Substitutions in a minibinder against secoisolariciresinol dehydrogenase

A phenylalanine on a strand of secoisolariciresinol dehydrogenase, a plant enzyme, lay at the center of the site, flanked by hydrophobic side chains from nearby helices. A 90-residue minibinder covered this surface with its strands and loops. All structures and outcomes described here were predicted by a model, and none was tested in the laboratory.

Target sequence: MSANSSATPITKILDGKVALITGGASGIGESTTRLFVRHGAKVLIVDVQDDFGHSVCKDIGSDSISYIHCDVTNESNVEKAMDMAISKYGKLDIMFNNTGISSNIGSQI

Starting binder sequence: SSASFELLGRLTLDGRDVEVYVQRTPYGPTLYAKPVDEEPRVYLVVVRLNEDDDSPQLIAMVDEDGNGKFDDALEIIEDDELKELFRRAQ

In silico complex, binder last:
């Protein structure tokens, strides 16, 4: 077995951090989710697209990722998602509101 | 309360003139940088990693090539002007 792979140390900038990413099941939110997990974060994806959300979790295949159905316009859904992040991962450090930028990149603000 | 975007200022990041906006959230401010002289887009999003308001550690998600995705870069912020804008936004 070769041990000669050219492995560059991956800096895990988000190691020990817990993030909630809205719209994280597809598109920009999914790519951000994968970037965060690659950097050591535990991520809770919130979305309404259950099949996509479950598919991302299965593809990553670790206890670093979870999904909950959440309509971000529903205050009770958001509260439940935040509670899940805390109960499952012990805290919430980063809330990335992807729905605020992903559908209107550069056209709003 | 409604979300709003507030213009904080204008600065140059890596040779690129940007306008920096803030959206305030229960977890602190999020900064957005838009290029001034390019097609409208969000070039950079800044969030806080730690809870120390006096000495915040900041990271950025960067859309270097303008494809509308933050899939290539996650950077620790070293720029003193951007750090100062973040402190003022808190």
């Amino acid at each position: 077995m070769s041990a000669n792979s050219s492995a560059t140390p991956i800096t895990k900038i988000l190691d020990g951090k817990v993030a909630l990413i809205t719209g994280g099941a597809s598109g920009i939110g999914e790519s951000t989710t994968r970037l965060f997990v690659r950097h050591g974060a535990k991520v809770l994806i919130v979305d309404v697209q259950d099949d996509f959300g479950h598919s991302v979790c299965k593809d990553i295949g670790s206890d670093s990722i979870s999904y909950i159905h959440c309509d971000v316009t529903n205050e009770s859904n958001v509260e439940k998602a935040m509670d899940m992040a805390i109960s499952k991962y012990g805290k919430l450090d980063i809330m990335f509101n992807n729905t605020g930028i992903s559908s209107n990149i550069g056209s709003q603000i | 309360s409604s979300a709003s975007f507030e213009l904080l200022g204008r600065l140059t990041l890596d040779g690129r003139d940007v306008e920096v906006y803030v959206q305030r959230t229960p977890y602190g401010p999020t900064l957005y940088a838009k290029p001034v002289d390019e097609e409208p887009r969000v070039y950079l999003v800044v969030v806080r990693l730690n809870e120390d308001d006096d000495s915040p550690q900041l990271i950025a998600m960067v859309d270097e090539d303008g494809n509308g995705k933050f899939d290539d870069a996650l950077e620790i912020i070293e720029d003193d002007e951007l750090k100062e804008l973040f402190r003022r936004a808190q």

Initially, binder Val45, Met61 and Phe70 gathered around that phenylalanine, target Phe96. Each mutant was made from and compared with the reference, the best design up to that point. Residues below belong to the binder unless labeled as the target's.

Phe70 to Ile, in a loop, scored level with the reference. The smaller side chain kept target Ile28 and lost target Phe96, while a backbone hydrogen bond formed to target Ser31. Thr30 picked up contact with target Phe96, possibly in compensation. Phe70 was retained.

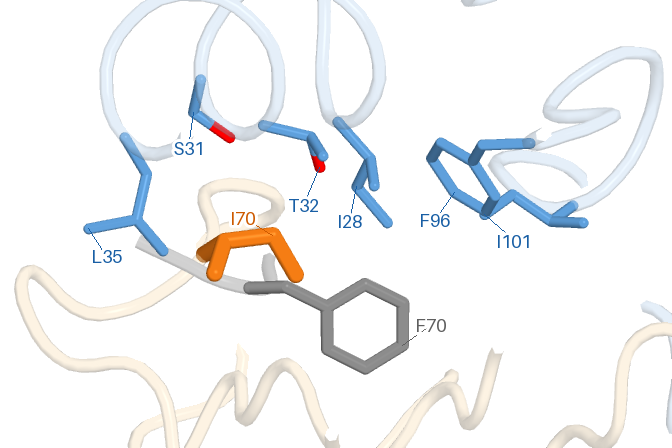
Phe70 to Ile near target Ile28, Ser31 and Phe96, with the old side chain gray, the new one orange and target residues blue. Dashes in these pictures mark polar contacts in a single prediction; the text goes by what most predictions agree on, which may be fewer bonds.

Leu49 to Ile with Asn50 to Asp came out ahead in the prediction and became the reference. Leu49 had rested against target Leu14 and Lys17. Ile49 bridged target Leu14 and Ile94 and kept the loop's backbone hydrogen bond to target Lys17, which residue 50 only grazed in either form. A better fit of the β-branched side chain was plausible, although the substitutions were not separated.

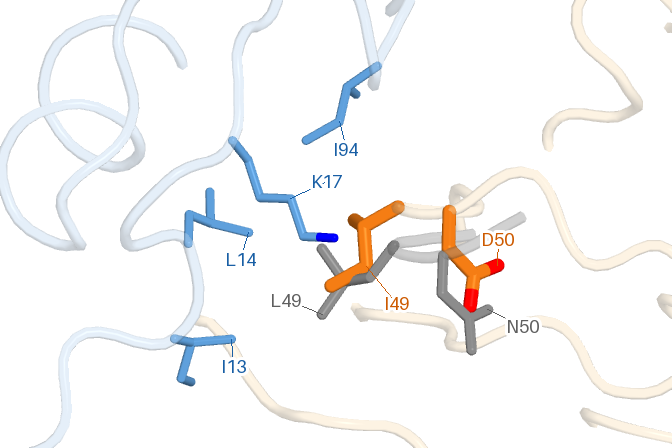
Leu49 to Ile and Asn50 to Asp near target Leu14, Lys17 and Ile94.

Tyr27 to Arg left the prediction essentially unchanged and was not kept. The loop tyrosine had lain against target Met82 and Met95. Arginine contacted target Met95 and Leu92 and hydrogen-bonded to the latter's backbone, its long aliphatic stem perhaps standing in for the ring.

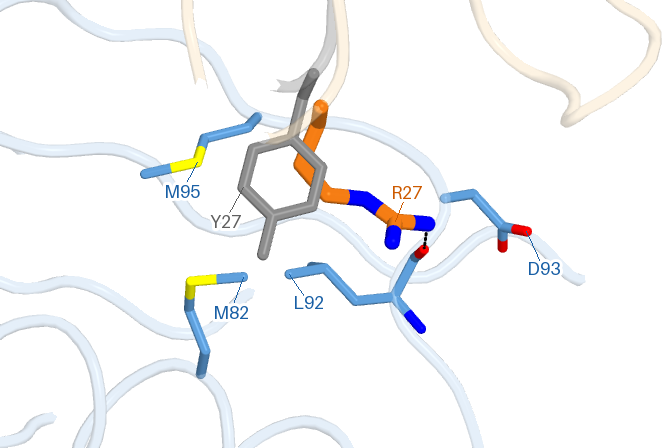
Tyr27 to Arg near target Met82, Leu92 and Met95.

Ala3 to Gly with Ile49 to Glu was far less likely to bind, by the model, and was discarded. The binder could no longer be placed reliably. Ala3 had only brushed target Asn104, so the likelier cause was a carboxylate introduced between the nonpolar target Leu14 and Ile94.

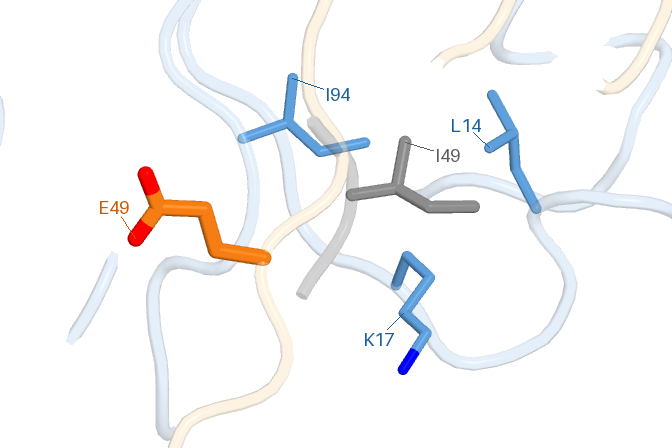
Ile49 to Glu near target Leu14, Lys17 and Ile94.

Leu11 to Ile with Gly28 to Ser was computed to be neutral, and the reference stood. Neither position, in the first strand and a loop respectively, held a steady target contact before or after. New packing by Thr30 and Met61 brought no evident benefit.

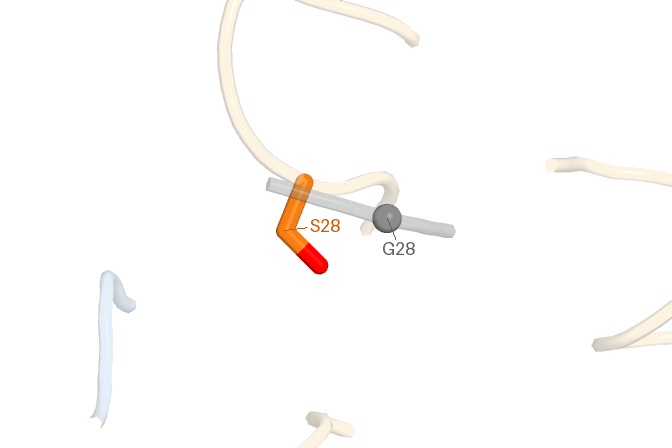
Gly28 to Ser, with no target residue close enough to be drawn.

Phe5 to Asn with Arg48 to His scored alongside the reference and was not adopted. Residue 5, in the first strand, gave up target Gly100 but kept target Asn104. Residue 48, in the fourth, stayed at the fringe of target Asp93 and Ile94. Neither original side chain appeared essential, and the accompanying loss of the Ile49 backbone hydrogen bond was tolerated.

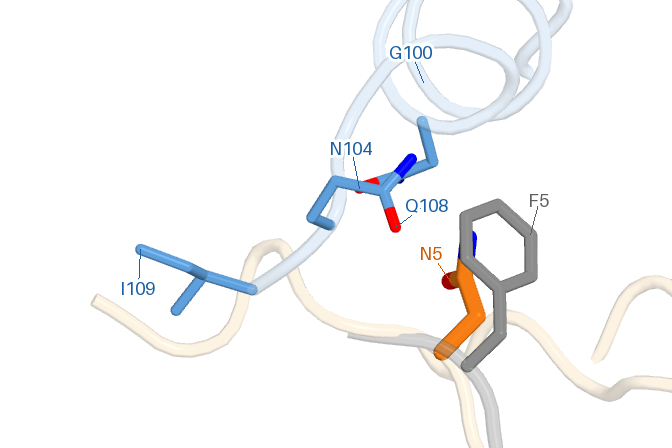
Phe5 to Asn near target Gly100 and Asn104.

Leu74 to Ile made no appreciable difference to the prediction, so leucine stayed. From their loop, both isomers reached target Ile13, Leu14, Leu35, Phe36 and His39, suggesting that this largely hydrophobic patch could accept either shape.

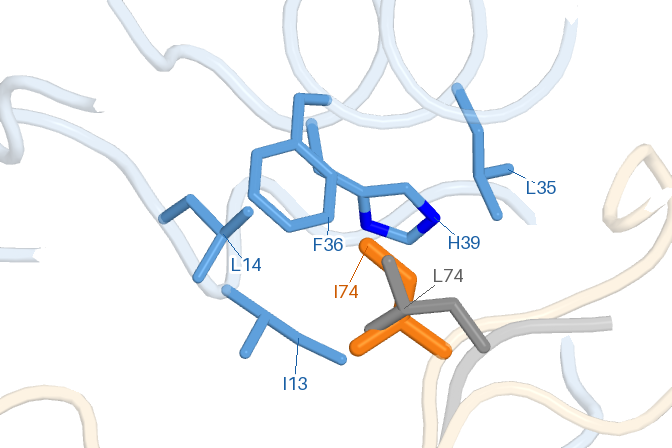
Leu74 to Ile near target Ile13, Leu14, Leu35, Phe36 and His39.

Phe5 to Asp with Val47 to Arg was predicted to destabilize the complex and was dropped. Asp5 lost hold of target Gly100 and Asn104, and residue 47, in the fourth strand, moved from target Ile94 to target Phe96. The binder shifted, separating Val45 from target Phe96 and Tyr32 from target Ile101. A bulky charge probably suited the hydrophobic strand poorly, though Asp5 may have contributed.

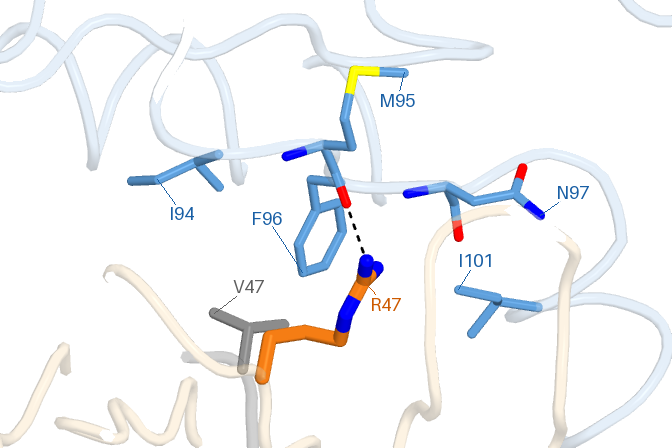
Val47 to Arg near target Ile94 and Phe96.

Ser4 to Arg with Lys34 to Val came out even in the prediction and was not carried forward. Residue 4 made no lasting contact in either form. In the third strand, Lys34 had leaned on target Ile109, whereas the shorter valine only skimmed target Ile105 and Ile109, so that packing seemed dispensable.

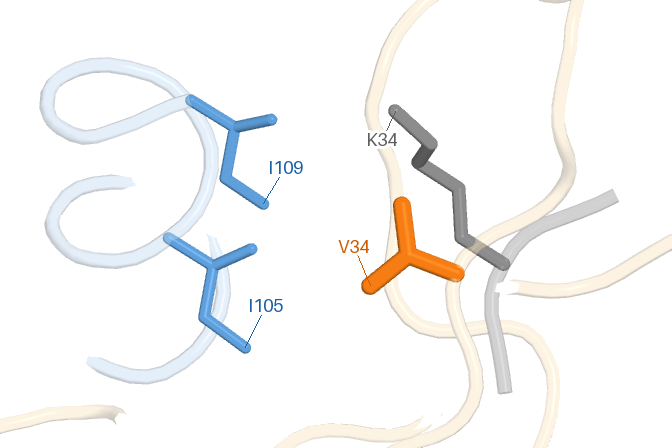
Lys34 to Val near target Ile105 and Ile109.

Ile49 to Pro scored below the reference and was rejected. Proline still touched target Leu14 and Ile94, but the backbone hydrogen bond to target Lys17 disappeared, consistent with proline's missing amide hydrogen. Because an earlier mutant had lost that bond without penalty, the ring's constraint on the loop may also have mattered.

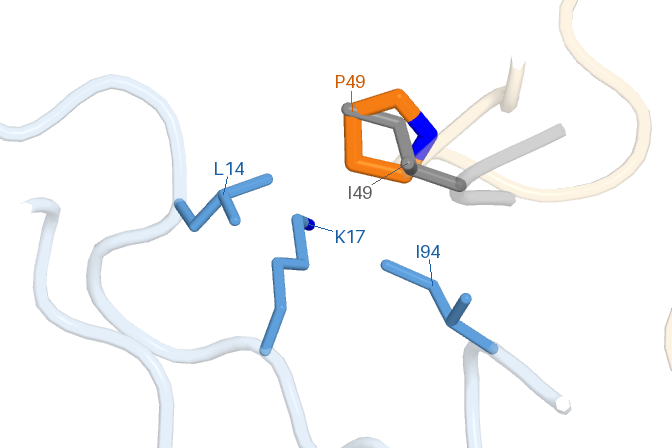
Ile49 to Pro near target Leu14, Lys17 and Ile94.

Ile59 to Leu, in the fifth strand, was computed to be favorable and became the reference. Isoleucine had contacted target Phe36, and leucine reached target Leu14 as well. Elsewhere, Tyr27 met target Val78, and Asp72 gained a salt bridge with target Arg38 and a backbone hydrogen bond to target His39. Moving the side-chain branch outward apparently seated the binder better on this hydrophobic patch.

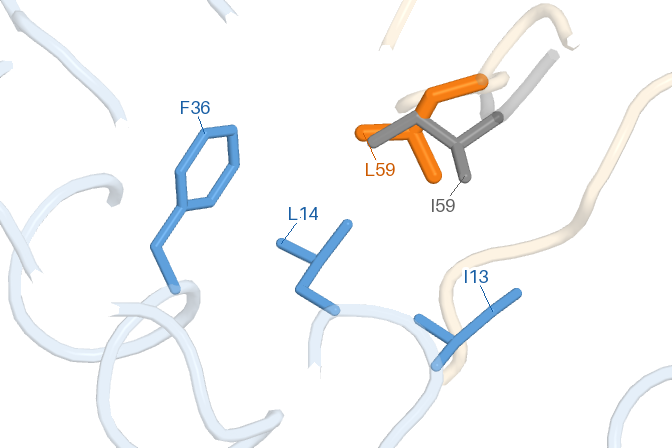
Ile59 to Leu near target Leu14 and Phe36.

Lys34 to Val with Ile49 to Leu came out far behind in the prediction and was set aside. Residue 34 exchanged target Gly106 for target Ile109. Leu49 kept the backbone hydrogen bond and lay against target Lys17 and Ile94 but lost target Leu14, while the new Asp72 interactions vanished. Val34 had been tolerated earlier, which pointed toward Leu49 without isolating it.

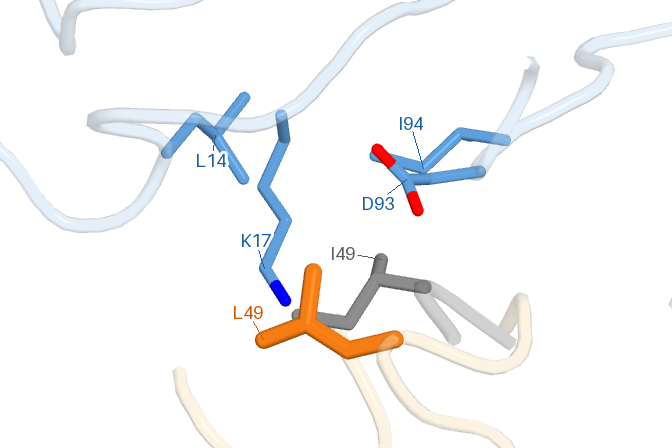
Ile49 to Leu near target Leu14, Lys17 and Ile94.

Phe5 to His with Tyr21 to Leu was more likely to bind, by the model, and both were carried forward. His5 settled against target Asn104, where phenylalanine had touched target Gly100 and Ile105. In the second strand, Leu21 gave up the tyrosine's contact with target Ile109 and scarcely reached target Asn104. Tyr32 gained a hydrogen bond to that asparagine. The two smaller side chains may together have made room for this polar arrangement.

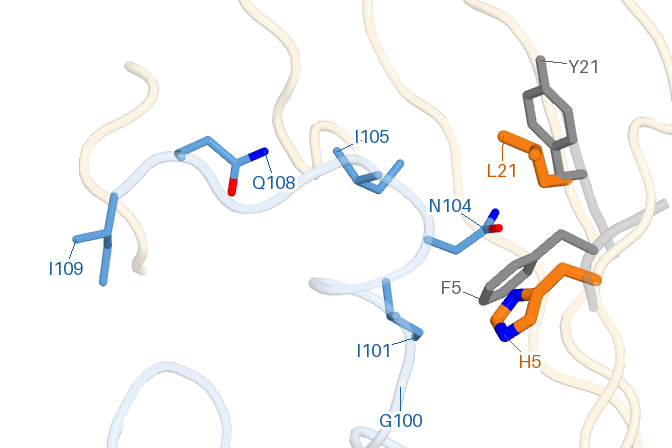
Phe5 to His and Tyr21 to Leu near target Gly100, Asn104, Ile105 and Ile109.

Gly28 to Ser with Asp50 to Arg scored far below the reference and was discarded. Residue 28 remained out of contact. Unlike the peripheral aspartate, Arg50 pressed against target Asp93, with a hydrogen bond between their backbones. The binder shifted, however, and Tyr32 lost target Asn104 and Ile105. Since Ser28 had been tolerated before, arginine probably drew the binder out of position.

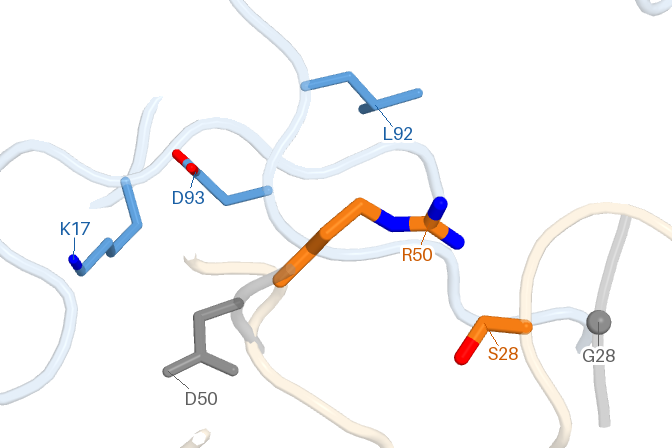
Asp50 to Arg and Gly28 to Ser, with target Lys17, Leu92 and Asp93.

Ala73 to Ile with Leu74 to Ile was computed to be unfavorable and was not kept. Residue 73 had no steady contact in either form, but residue 74 lost its hold on target Ile13, Leu35, Phe36 and His39. Ile74 alone had been neutral in an earlier reference, so adjacent β-branched residues may have distorted the loop.

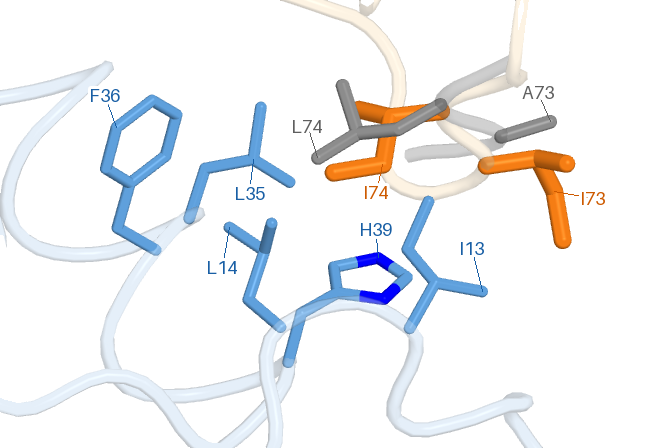
Leu74 to Ile and Ala73 to Ile, with target Ile13, Leu35, Phe36 and His39.

Thr30 to Asn, in the third strand, came out behind in the prediction, and threonine stayed. Asparagine kept target Ile101 and added target Asn97, so the contacts did not explain the decline. A polar amide may have matched the target isoleucine less well than threonine's methyl group.

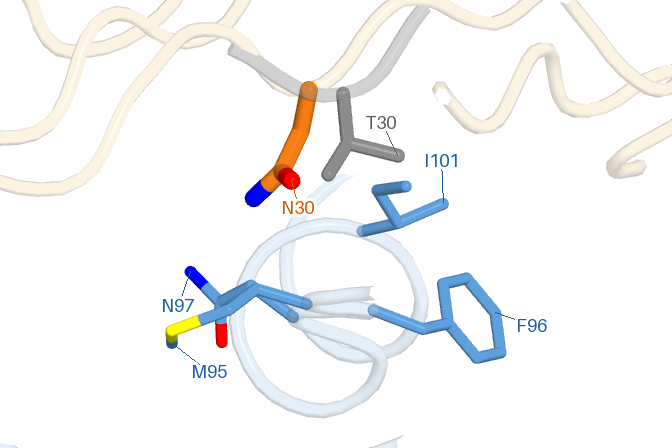
Thr30 to Asn near target Asn97 and Ile101.

Tyr27 to Val with Arg41 to Phe was predicted to destabilize the complex greatly and was rejected. Val27 retained target Met95 but fell short of target Val78, and Phe41 lost the loop arginine's glancing contact with target Ile105. Hydrogen bonds from Gln23 to target Asn97 and from Tyr32 to target Asn104 also disappeared. Position 27 may need the reach of tyrosine or arginine, though Phe41 could share responsibility.

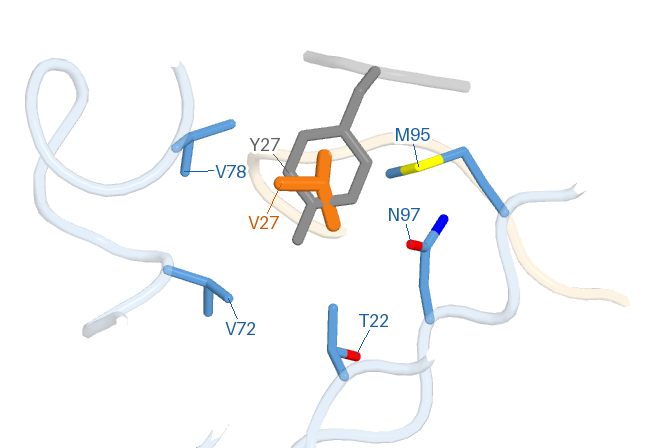
Tyr27 to Val near target Val78, Met95 and Asn97.

Thr30 to Asn with Val47 to Met scored far below the reference, which remained in place. Asn30 traded packing against target Ile101 for a hydrogen bond to the backbone of target Met95. Met47 kept target Ile94 and Phe96 and extended to target Phe36, while Leu74 lost target Ile13 and Phe36. The decline exceeded that of Asn30 alone, suggesting that the longer methionine crowded the hydrophobic center.

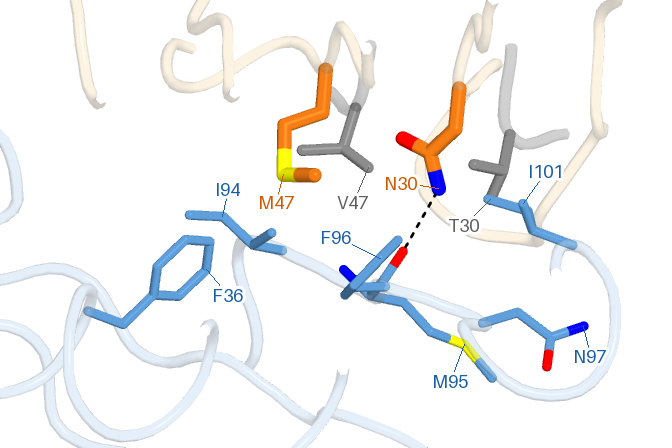
Val47 to Met and Thr30 to Asn near target Phe36, Ile94, Met95, Phe96 and Ile101.

Tyr32 to Lys with Ile76 to Val was computed to be strongly unfavorable and was dropped. From the third strand, Tyr32 had covered target Ile101 and Ile105 and hydrogen-bonded to target Asn104, whereas lysine only grazed target Asn98 and Ile109. Residue 76, in a loop, lost target Ile13, and the binder shifted. Losing the tyrosine's dual role was a plausible cause, but the two effects were not separated.

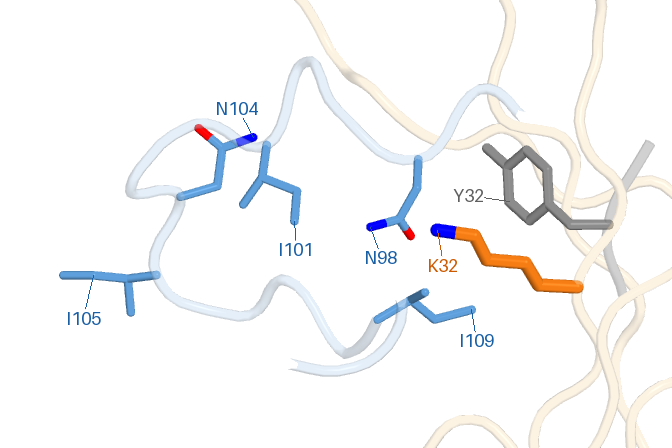
Tyr32 to Lys near target Asn98, Ile101, Asn104, Ile105 and Ile109.

The best design overall carried Phe5 to His, Tyr21 to Leu, Leu49 to Ile, Asn50 to Asp and Ile59 to Leu. It was far more likely to bind than the starting design, by the model, and its interface was predicted with confidence.

Final binder sequence: SSASHELLGRLTLDGRDVEVLVQRTPYGPTLYAKPVDEEPRVYLVVVRIDEDDDSPQLLAMVDEDGNGKFDDALEIIEDDELKELFRRAQ

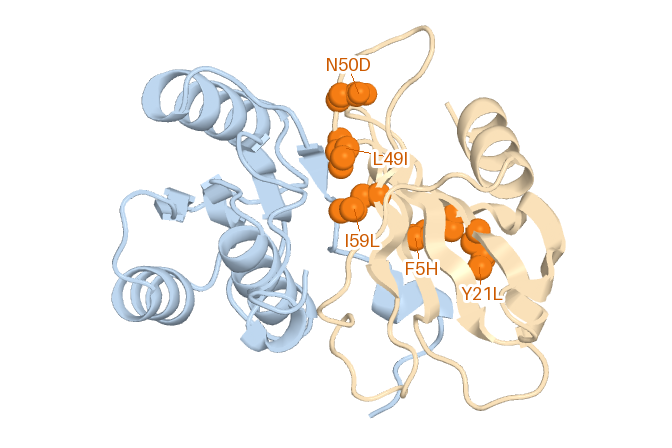
The final complex, with the target pale blue, the binder pale orange and side chains that differ from the start as orange spheres.

Against this target, the predictions favored a hydrophobic center in which shape mattered even between isomers. Val45, Val47, Met61 and Phe70 surrounded target Phe96, Ile49 bridged target Leu14 and Ile94, and Leu59 joined target Leu14 and Phe36, with Leu74 and Ile76 extending the patch to target Ile13. Around this center, the favored design placed Thr30 and Tyr32 against target Ile101, a long side chain at position 27 and the smaller His5 and Leu21 pair near target Asn104. Polar links ran from Gln23, Tyr32 and Asp72 to target Asn97, Asn104 and Arg38, respectively.

The predictions disfavored proline at position 49 and asparagine at 30. On the less direct evidence of paired substitutions, they also disfavored glutamate or leucine at 49, long side chains at 47, arginine at 50, valine at 27, lysine at 32 and adjacent isoleucines at 73 and 74. A new local contact was generally not favored when it came at the expense of the binder's seating across the rest of the site.